Engineer: How does an antibody grip a surface where charged side chains, which water solvates well, lie among greasy and aromatic ones? That is the problem at this site on a Streptococcus DUF2004 domain-containing protein.

The target is: MMREYKFDVHNEMYVAIPEEREKVCLALSDSLEVINEELTPSYKAKLDNLLDQSSVWYPKALEKIQEEFTGLAHARLLSIFILSEQRDVDLIFGLEFGLKEDSEHGRGLKFSLDSFEILEYGLGEVAYY

The starting Fv is: VH: QVQLQESGPGLVKPSETLSLTCTVSGFIISNNQWHWVRQAPGKGLEWLGVIDHFGDTTYNTPFTSRLTISVDTSKNQFSLKLSSVTAADTAVYYCARLPLHHRSHWGQGTLVTVSS VL: EIVLTQSPDFQSVTPKEKVTITCRASQSVSNFLHWYQQKPDQSPKLLIKHTNRLASGIPSRFSGSGSGTDFTLTINSLEAEDAATYYCQQSDTYPLTFGQGTKLEIK

Predicted structure:
Amino acid sequence: MMREYKFDVHNEMYVAIPEEREKVCLALSDSLEVINEELTPSYKAKLDNLLDQSSVWYPKALEKIQEEFTGLAHARLLSIFILSEQRDVDLIFGLEFGLKEDSEHGRGLKFSLDSFEILEYGLGEVAYY
Amino acid sequence: QVQLQESGPGLVKPSETLSLTCTVSGFIISNNQWHWVRQAPGKGLEWLGVIDHFGDTTYNTPFTSRLTISVDTSKNQFSLKLSSVTAADTAVYYCARLPLHHRSHWGQGTLVTVSS
Amino acid sequence: EIVLTQSPDFQSVTPKEKVTITCRASQSVSNFLHWYQQKPDQSPKLLIKHTNRLASGIPSRFSGSGSGTDFTLTINSLEAEDAATYYCQQSDTYPLTFGQGTKLEIK
């Protein structure tokens, strides 16, 4: 599926994924050079692949969060952060979840697109650092 | 681009209710936590409270009996009501998106004076 | 409630000198300490987030350090436009709290 990527002046846009009722913020990390570049077809294909495969990474993220809680955790995906440059082979992305059980901090996960492995788990800032 | 803008009366009589609205553009309001912060003239910043992405509110201790924060998703707005005001409530009021998220955004602030 | 105490309350500084401002928390806030700059009649502007992360668009002469209860904002080679009031803010625990502010003036 080919999508149109029109990031605003803050390097953010809103996208839909099947797993969330509300649109989710898709953001390019402010520290990346890509925020000043035209997006290449190859990079856009990686973004398409990421968004098309939420059925793989979303349940893995929720399962990881749920391990921390004995009762059912109430989580919402708020943002997907892109953490890789256009020249990078893999696309590393961060997921920021709002959490009813800890609304001050939320939870963050860092994933590899190539492997769908969780590279890091912690509080919300893990998603964008 | 203006992303947060406070609106409401600049003058409120003692014992009445201070009511402000923050209009949000460029964000989905239910995807964020929204804060109110105030600053009395010549004084520091004081956090009033927050409404989160689940609609739950948390208020600073002195305000728990007087403060209501609510959201109107159809208008992409959130609001503040502070009841039983006195001269001590005179301040610039800011709506804000604070750094619990990746970025921070503040409205321009609106001065509310409590006076007879 | 977590009290944040800044030092100094006021400082008059010569351009191009190094300035340090400290923030001490009454209990650990981990790395959830942020720094703002506020100029007269303006909204606060985020400088440093999560102790030491420079916010977007902020000059590299600003830096932050510390952990737990003791935090420092550093301005290397002060510029005239850096005259402002500076606030620390913690987001570890509700209620969110701000330091009392540090006013910097240029000599």

Analyst: All structures and binding outcomes here are computed, not measured. Numbering runs sequentially along each chain. Binder residues are marked VH or VL, and unmarked ones are the target's.

Engineer: Is VH p.Ser30Glu, p.Asn31Leu and p.Arg97Lys an improvement over the start?

Analyst: No, it's predicted to be on par. In CDR-H1, VH Leu31 trades hydrogen bonds to Lys23, Arg76 and Leu78 for packing against Tyr14, Val24 and Leu78. VH Glu30 sits near the like-charged Glu22, and VH Lys97 loses a faint contact with Glu12. Gains and losses may cancel.

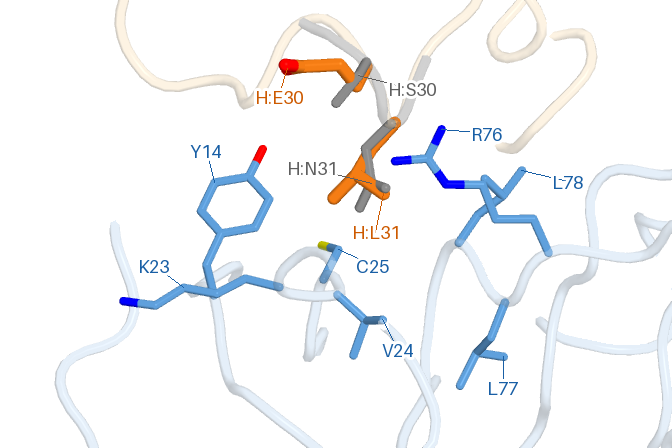
VH p.Asn31Leu and p.Ser30Glu, old side chains gray and new orange, with target Tyr14, Val24, Arg76 and Leu78 in blue. Dashes in these pictures mark polar contacts in a single prediction; a bond that most other predictions lack is treated as absent in the text.

Engineer: Do VH p.Asp52Glu and p.Phe54Ser with VL p.Ser56Gly strengthen binding?

Analyst: No, predicted binding gets far weaker. The variant cannot be placed reliably, so its contacts are unknown. In CDR-H2, VH Asp52 originally meets Ser103, while VH Phe54 covers Arg76, Gly98, Leu99 and Lys100, a patch serine is probably too small to fill.

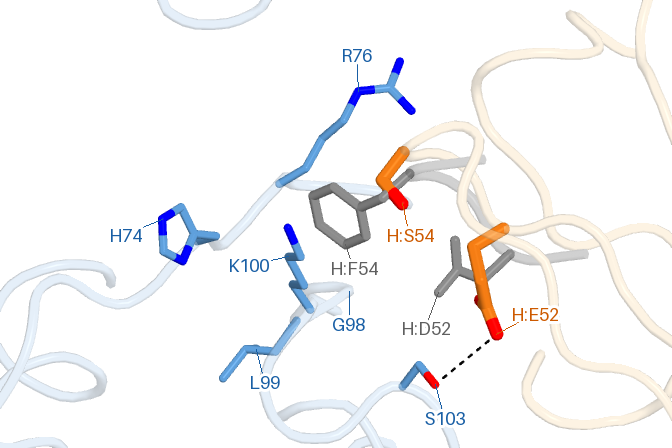
VH p.Phe54Ser and p.Asp52Glu with target Arg76, Lys100 and Ser103.

Engineer: Is the VH p.Ile28Leu and p.Gln33Lys variant a stronger or weaker binder?

Analyst: Stronger in the prediction, so both CDR-H1 mutations carry forward. VH Leu28 still holds Tyr14. VH Lys33 keeps glutamine's hydrogen bond to the Ser103 backbone and adds the Glu104 backbone, while VH Asp52 now bonds to Ser103. A positive charge plausibly suits this acidic loop, though neither mutation is tested alone.

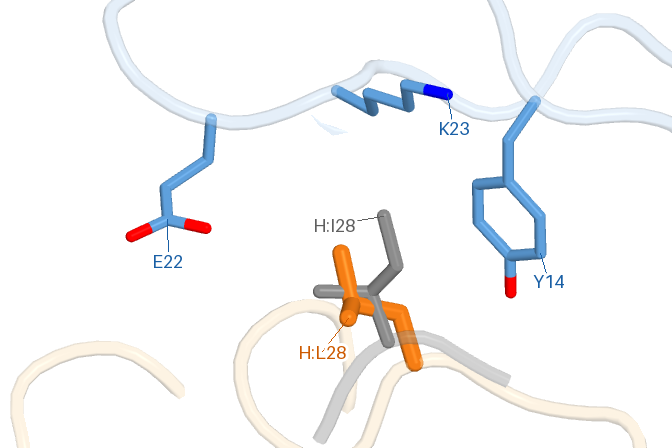
VH p.Ile28Leu with target Tyr14, Glu22 and Lys23.

Engineer: Do VH p.Leu100Val and p.His101Ser improve on the best design so far?

Analyst: No, they're modelled as on par. In CDR-H3, the backbone hydrogen bond to Tyr128 passes from VH Leu100 to VH Ser101. The histidine's packing against Phe81 and Tyr128 disappears, apparently at little cost.

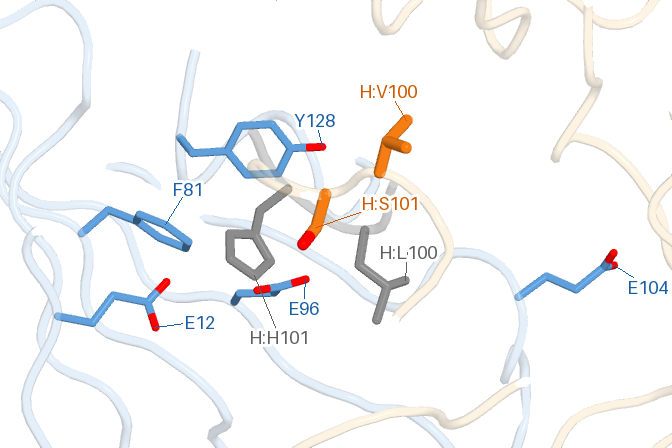
VH p.His101Ser and p.Leu100Val with target Phe81 and Tyr128.

Engineer: Do VH p.Asp52Tyr and p.Arg97Ile with VL p.Phe32Val strengthen binding?

Analyst: No, computed binding gets much weaker. VH Tyr52 replaces the Ser103 hydrogen bond with packing, and the nearby VH Asp56 loses its salt bridge to Lys100. In CDR-L1, VL Val32 no longer reaches His105, Leu123 or Glu125. Either site could be responsible, whereas VH Ile97 gives up only marginal contact.

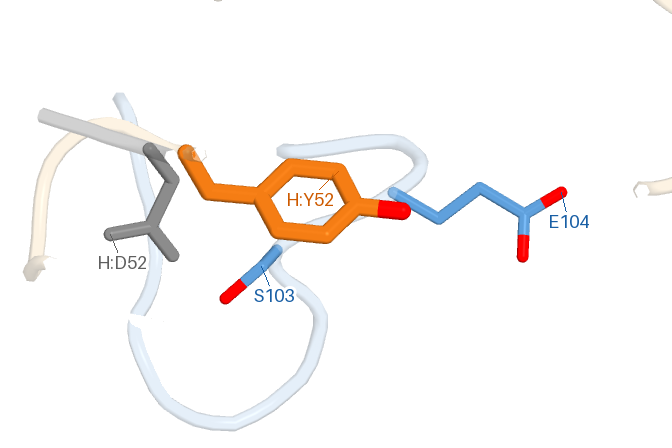
VH p.Asp52Tyr with target Ser103 and Glu104.

Engineer: Is VH p.Leu100Val with p.His102Leu stronger or weaker?

Analyst: Neither, it's predicted to be about level. VH Val100 preserves the backbone bond to Tyr128. VH Leu102 gives up a hydrogen bond to Asp30 but lies against Phe81 and Tyr128, perhaps an even exchange.

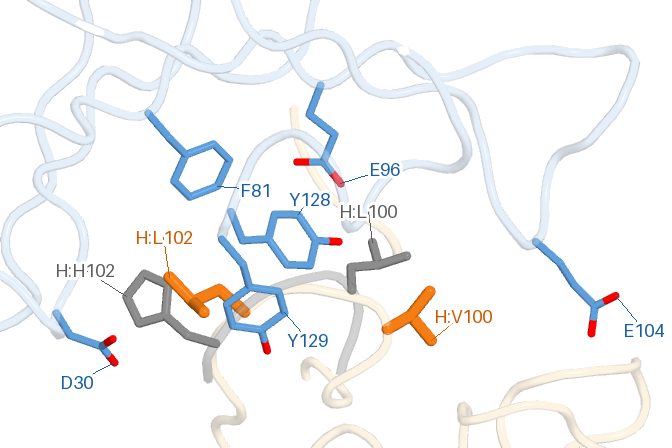
VH p.His102Leu and p.Leu100Val with target Asp30, Phe81 and Tyr128.

Engineer: Is VH p.Gly26Ala with VL p.Thr93Gly and p.Tyr94Phe an improvement?

Analyst: No, the prediction puts it on par. In CDR-L3, VL Phe94 rests on Glu104 as tyrosine does and adds a backbone hydrogen bond, so the hydroxyl seems dispensable here. The other mutated residues only graze the target.

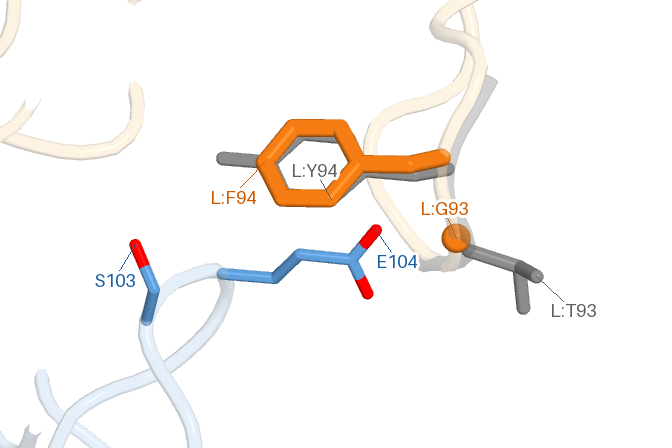
VL p.Tyr94Phe and p.Thr93Gly with target Ser103 and Glu104.

Engineer: Do VH p.His53Phe and p.Arg103Gly with VL p.Phe32Asn strengthen binding?

Analyst: No, modelled binding gets weaker. VH Phe53 retains histidine's contacts, which points suspicion elsewhere. Removing VH Arg103 from CDR-H3 erases salt bridges to Glu12 and Asp30 and its hold on His10, while VL Asn32 forfeits the aromatic ring's packing.

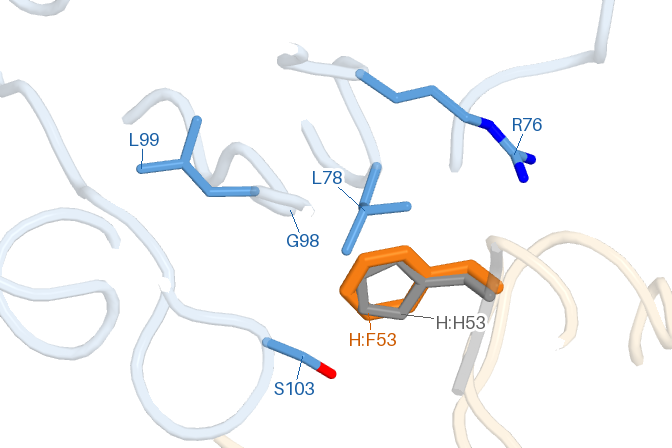
VH p.His53Phe with target Arg76, Leu78 and Gly98.

Engineer: Is VH p.Arg97Asn with VL p.Thr93Tyr stronger or weaker?

Analyst: Neither, expected binding is about the same. VH Arg97 only brushes Glu12 beforehand, and VL Tyr93 hardly reaches Glu104, so little seems at stake.

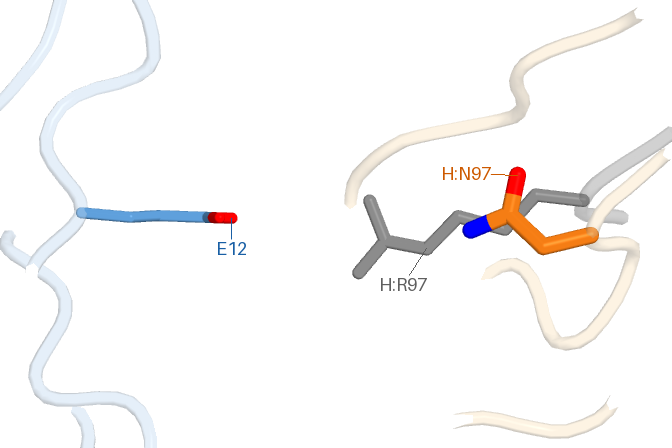
VH p.Arg97Asn with target Glu12.

Engineer: Does VH p.Asn31Met with VL p.Asp92His improve on the best design so far?

Analyst: No, it's a predicted step backward. VH Met31 loses the Tyr14 packing and the hydrogen bond to the Leu78 backbone. Leucine, tolerated there earlier, does touch Tyr14, which may be the difference. VL His92 keeps its backbone bond to His105, but losing the negative charge could also matter.

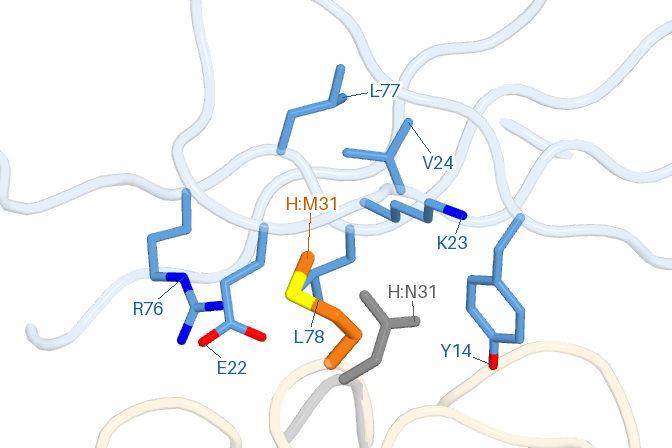
VH p.Asn31Met with target Tyr14 and Leu78.

Engineer: Do VH p.Phe27Ser and p.Arg103Val with VL p.Leu96Arg strengthen binding?

Analyst: No, binding is computed to weaken. VH Val103 cannot replace arginine's bonds to His10, Glu12 and Asp30. VH Ser27 gains a hydrogen bond to Tyr14 and VL Lys49 pairs with Asp30, apparently without compensating. VL Arg96, like leucine, only skims Glu104.

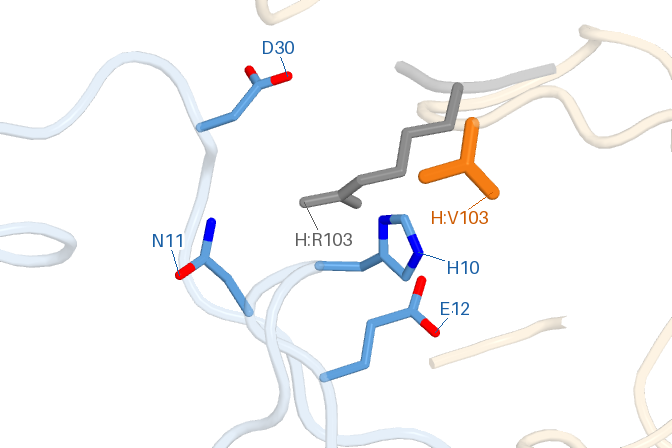
VH p.Arg103Val with target His10, Glu12 and Asp30.

Engineer: Is the VH p.Leu28Ile, p.His53Tyr and p.His102Lys variant stronger or weaker?

Analyst: Neither, it's modelled as about even. VH Tyr53 gains a bond to the Ser103 backbone as VH Asp52 loses its own to that residue. VH Lys102 keeps Phe81 but releases Asp30. Restoring VH Ile28 adds Lys23 packing, and the level result hints that VH Lys33 drives the earlier gain.

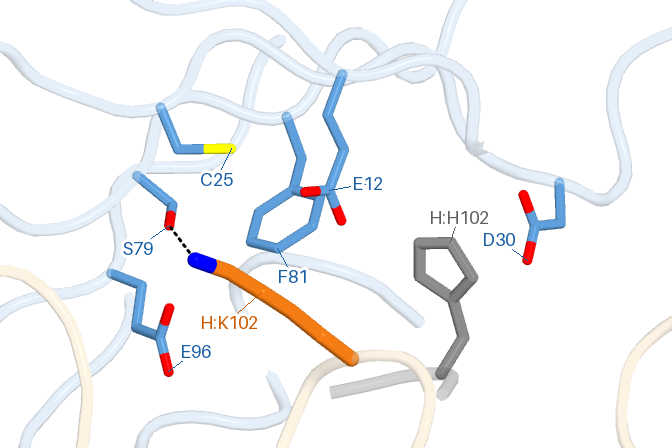
VH p.His102Lys with target Asp30 and Phe81.

Engineer: Is VH p.His102Leu with VL p.Asn31His and p.Phe32Tyr an improvement?

Analyst: Yes, a predicted improvement, and all three carry forward. VL Tyr32 preserves the ring's packing against His105, Leu123 and Glu125, and both it and VL His31 now hydrogen-bond to Glu125. VL Lys49 also bonds to Tyr128. VH Leu102 loses the Asp30 bond and makes little contact, so the new CDR-L1 donors are the likelier cause, though they aren't isolated.

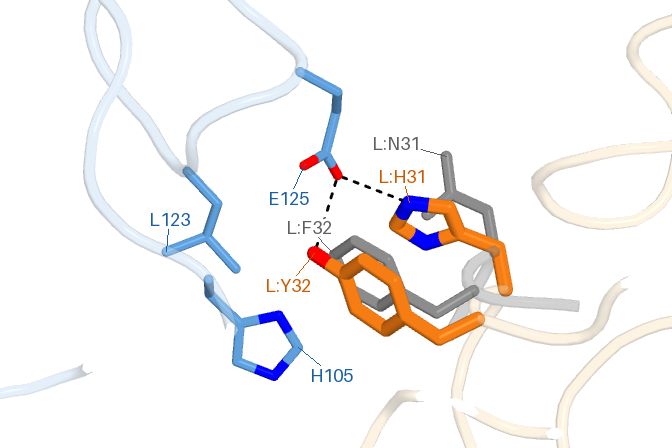
VL p.Phe32Tyr and p.Asn31His with target His105, Leu123 and Glu125.

Engineer: Do VH p.Lys33Tyr and p.Arg103Thr strengthen binding?

Analyst: No, predicted binding falls sharply. In the best design so far, VH Lys33 forms a salt bridge with Glu104, whereas tyrosine holds only Ser103. VH Thr103 loses the bridges to Glu12 and Asp30. Removing positive charge from both acidic patches probably explains the drop.

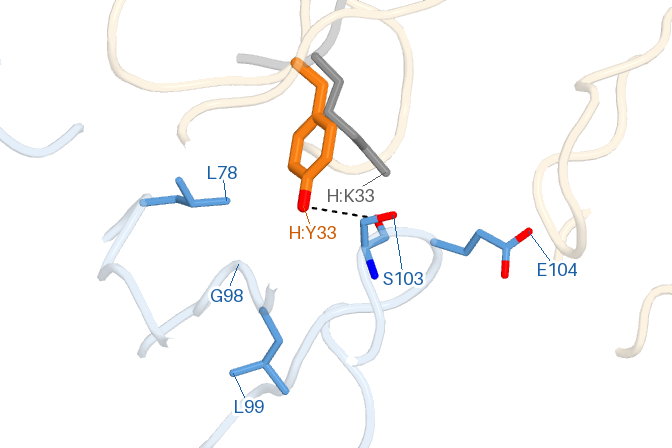
VH p.Lys33Tyr with target Ser103 and Glu104.

Engineer: Is the VH p.Phe27Tyr, p.Asp52Glu and p.Leu100Val variant stronger or weaker?

Analyst: Far weaker, by prediction, and the mutated residues' contacts don't explain it. VH Tyr27 stays peripheral, VH Glu52 still bonds to Ser103, and VH Val100 is tolerated in earlier rounds. The longer glutamate may disturb its neighbours, since VH Lys33 loses its salt bridge, but that is uncertain.

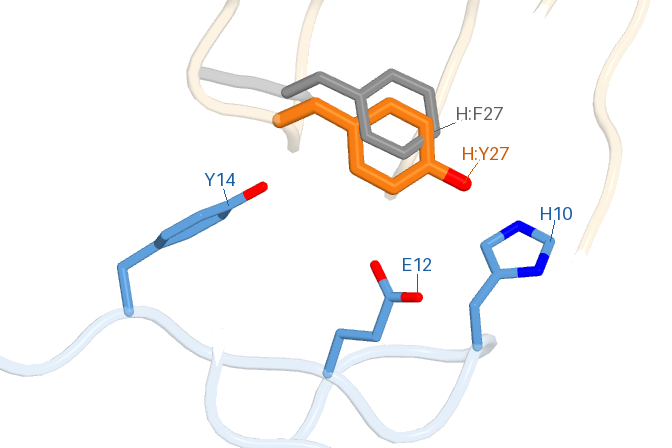
VH p.Phe27Tyr with target His10, Glu12 and Tyr14.

Engineer: Is VH p.His53Tyr with VL p.Thr93Arg an improvement?

Analyst: No, it's computed to be on par. VH Tyr53 adds Gly98 packing and a bond to the Ser103 backbone, while VL Arg93 scarcely meets Glu104. The VH Lys33 salt bridge disappears here too, so its loss alone seems unable to explain the previous round.

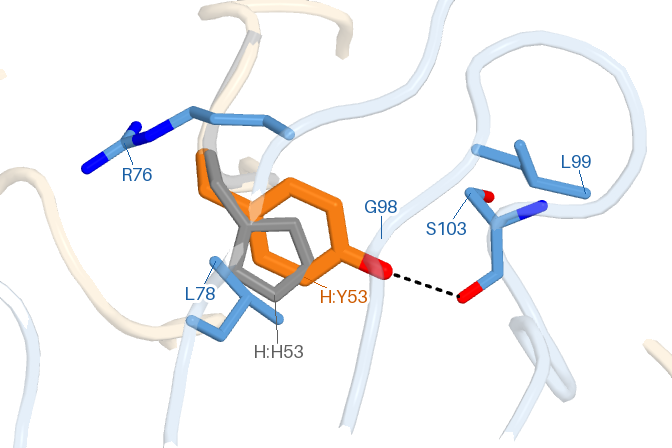
VH p.His53Tyr with target Leu78, Gly98 and Ser103.

Engineer: Does VH p.Asp56Asn with VL p.Asp92Ala strengthen binding?

Analyst: No, it's expected to weaken. Neutral VH Asn56 loses the salt bridge to Lys100, a plausible cause. VL Ala92 keeps the backbone bond to His105, yet both rounds that replace this aspartate fare worse, so it may contribute.

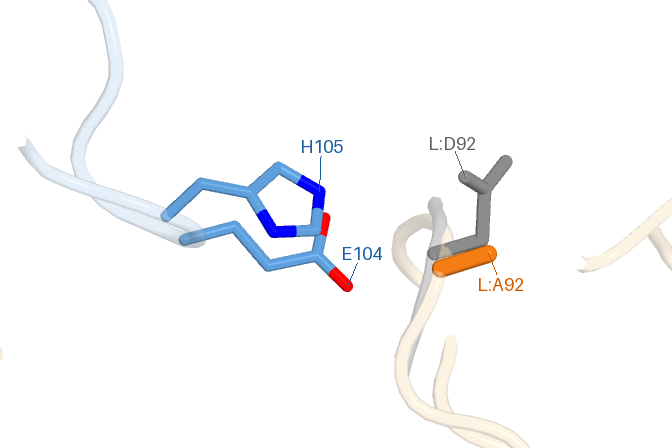
VL p.Asp92Ala with target Glu104 and His105.

Engineer: Which design is best overall?

Analyst: The one combining VH p.Ile28Leu, p.Gln33Lys and p.His102Leu with VL p.Asn31His and p.Phe32Tyr. It is predicted to bind far better than the start, with a confidently modelled interface.

Its sequence is: VH: QVQLQESGPGLVKPSETLSLTCTVSGFLISNNKWHWVRQAPGKGLEWLGVIDHFGDTTYNTPFTSRLTISVDTSKNQFSLKLSSVTAADTAVYYCARLPLHLRSHWGQGTLVTVSS VL: EIVLTQSPDFQSVTPKEKVTITCRASQSVSHYLHWYQQKPDQSPKLLIKHTNRLASGIPSRFSGSGSGTDFTLTINSLEAEDAATYYCQQSDTYPLTFGQGTKLEIK

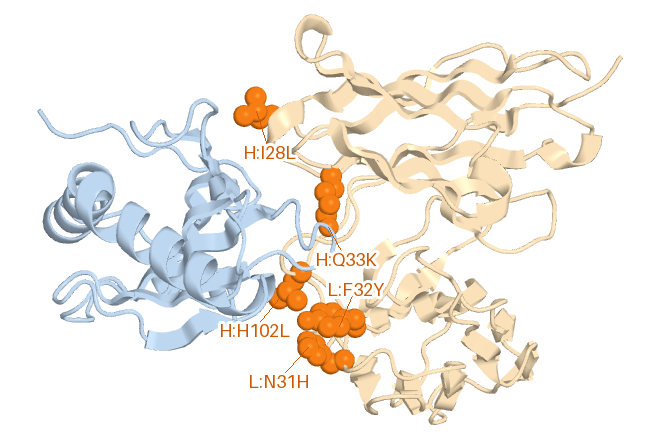
The final complex, target pale blue and binder pale orange, with side chains that differ from the start as orange spheres.

Engineer: What does this target want from a binder?

Analyst: The predictions favor matched charges around aromatic packing. That means arginine at VH 103 for Glu12 and Asp30, lysine at VH 33 for the Glu104 loop, and aspartate at VH 56 for Lys100. They favor rings at VH 54, across Arg76 and Gly98 to Lys100, and at VL 32, against His105 and Leu123. Hydrogen-bond donors at VL 31 and 32 suit Glu125, a short aspartate at VH 52 suits Ser103, and VH Leu28 and VH Asn31 cover Tyr14.

VH 53, VH 100 to 102 and VL 93 appear more forgiving. Avoid enlarging VH Asp52, removing those rings or neutralizing those charges, and be wary of replacing VL Asp92. Because the mutations come in groups, each single-position preference remains an inference.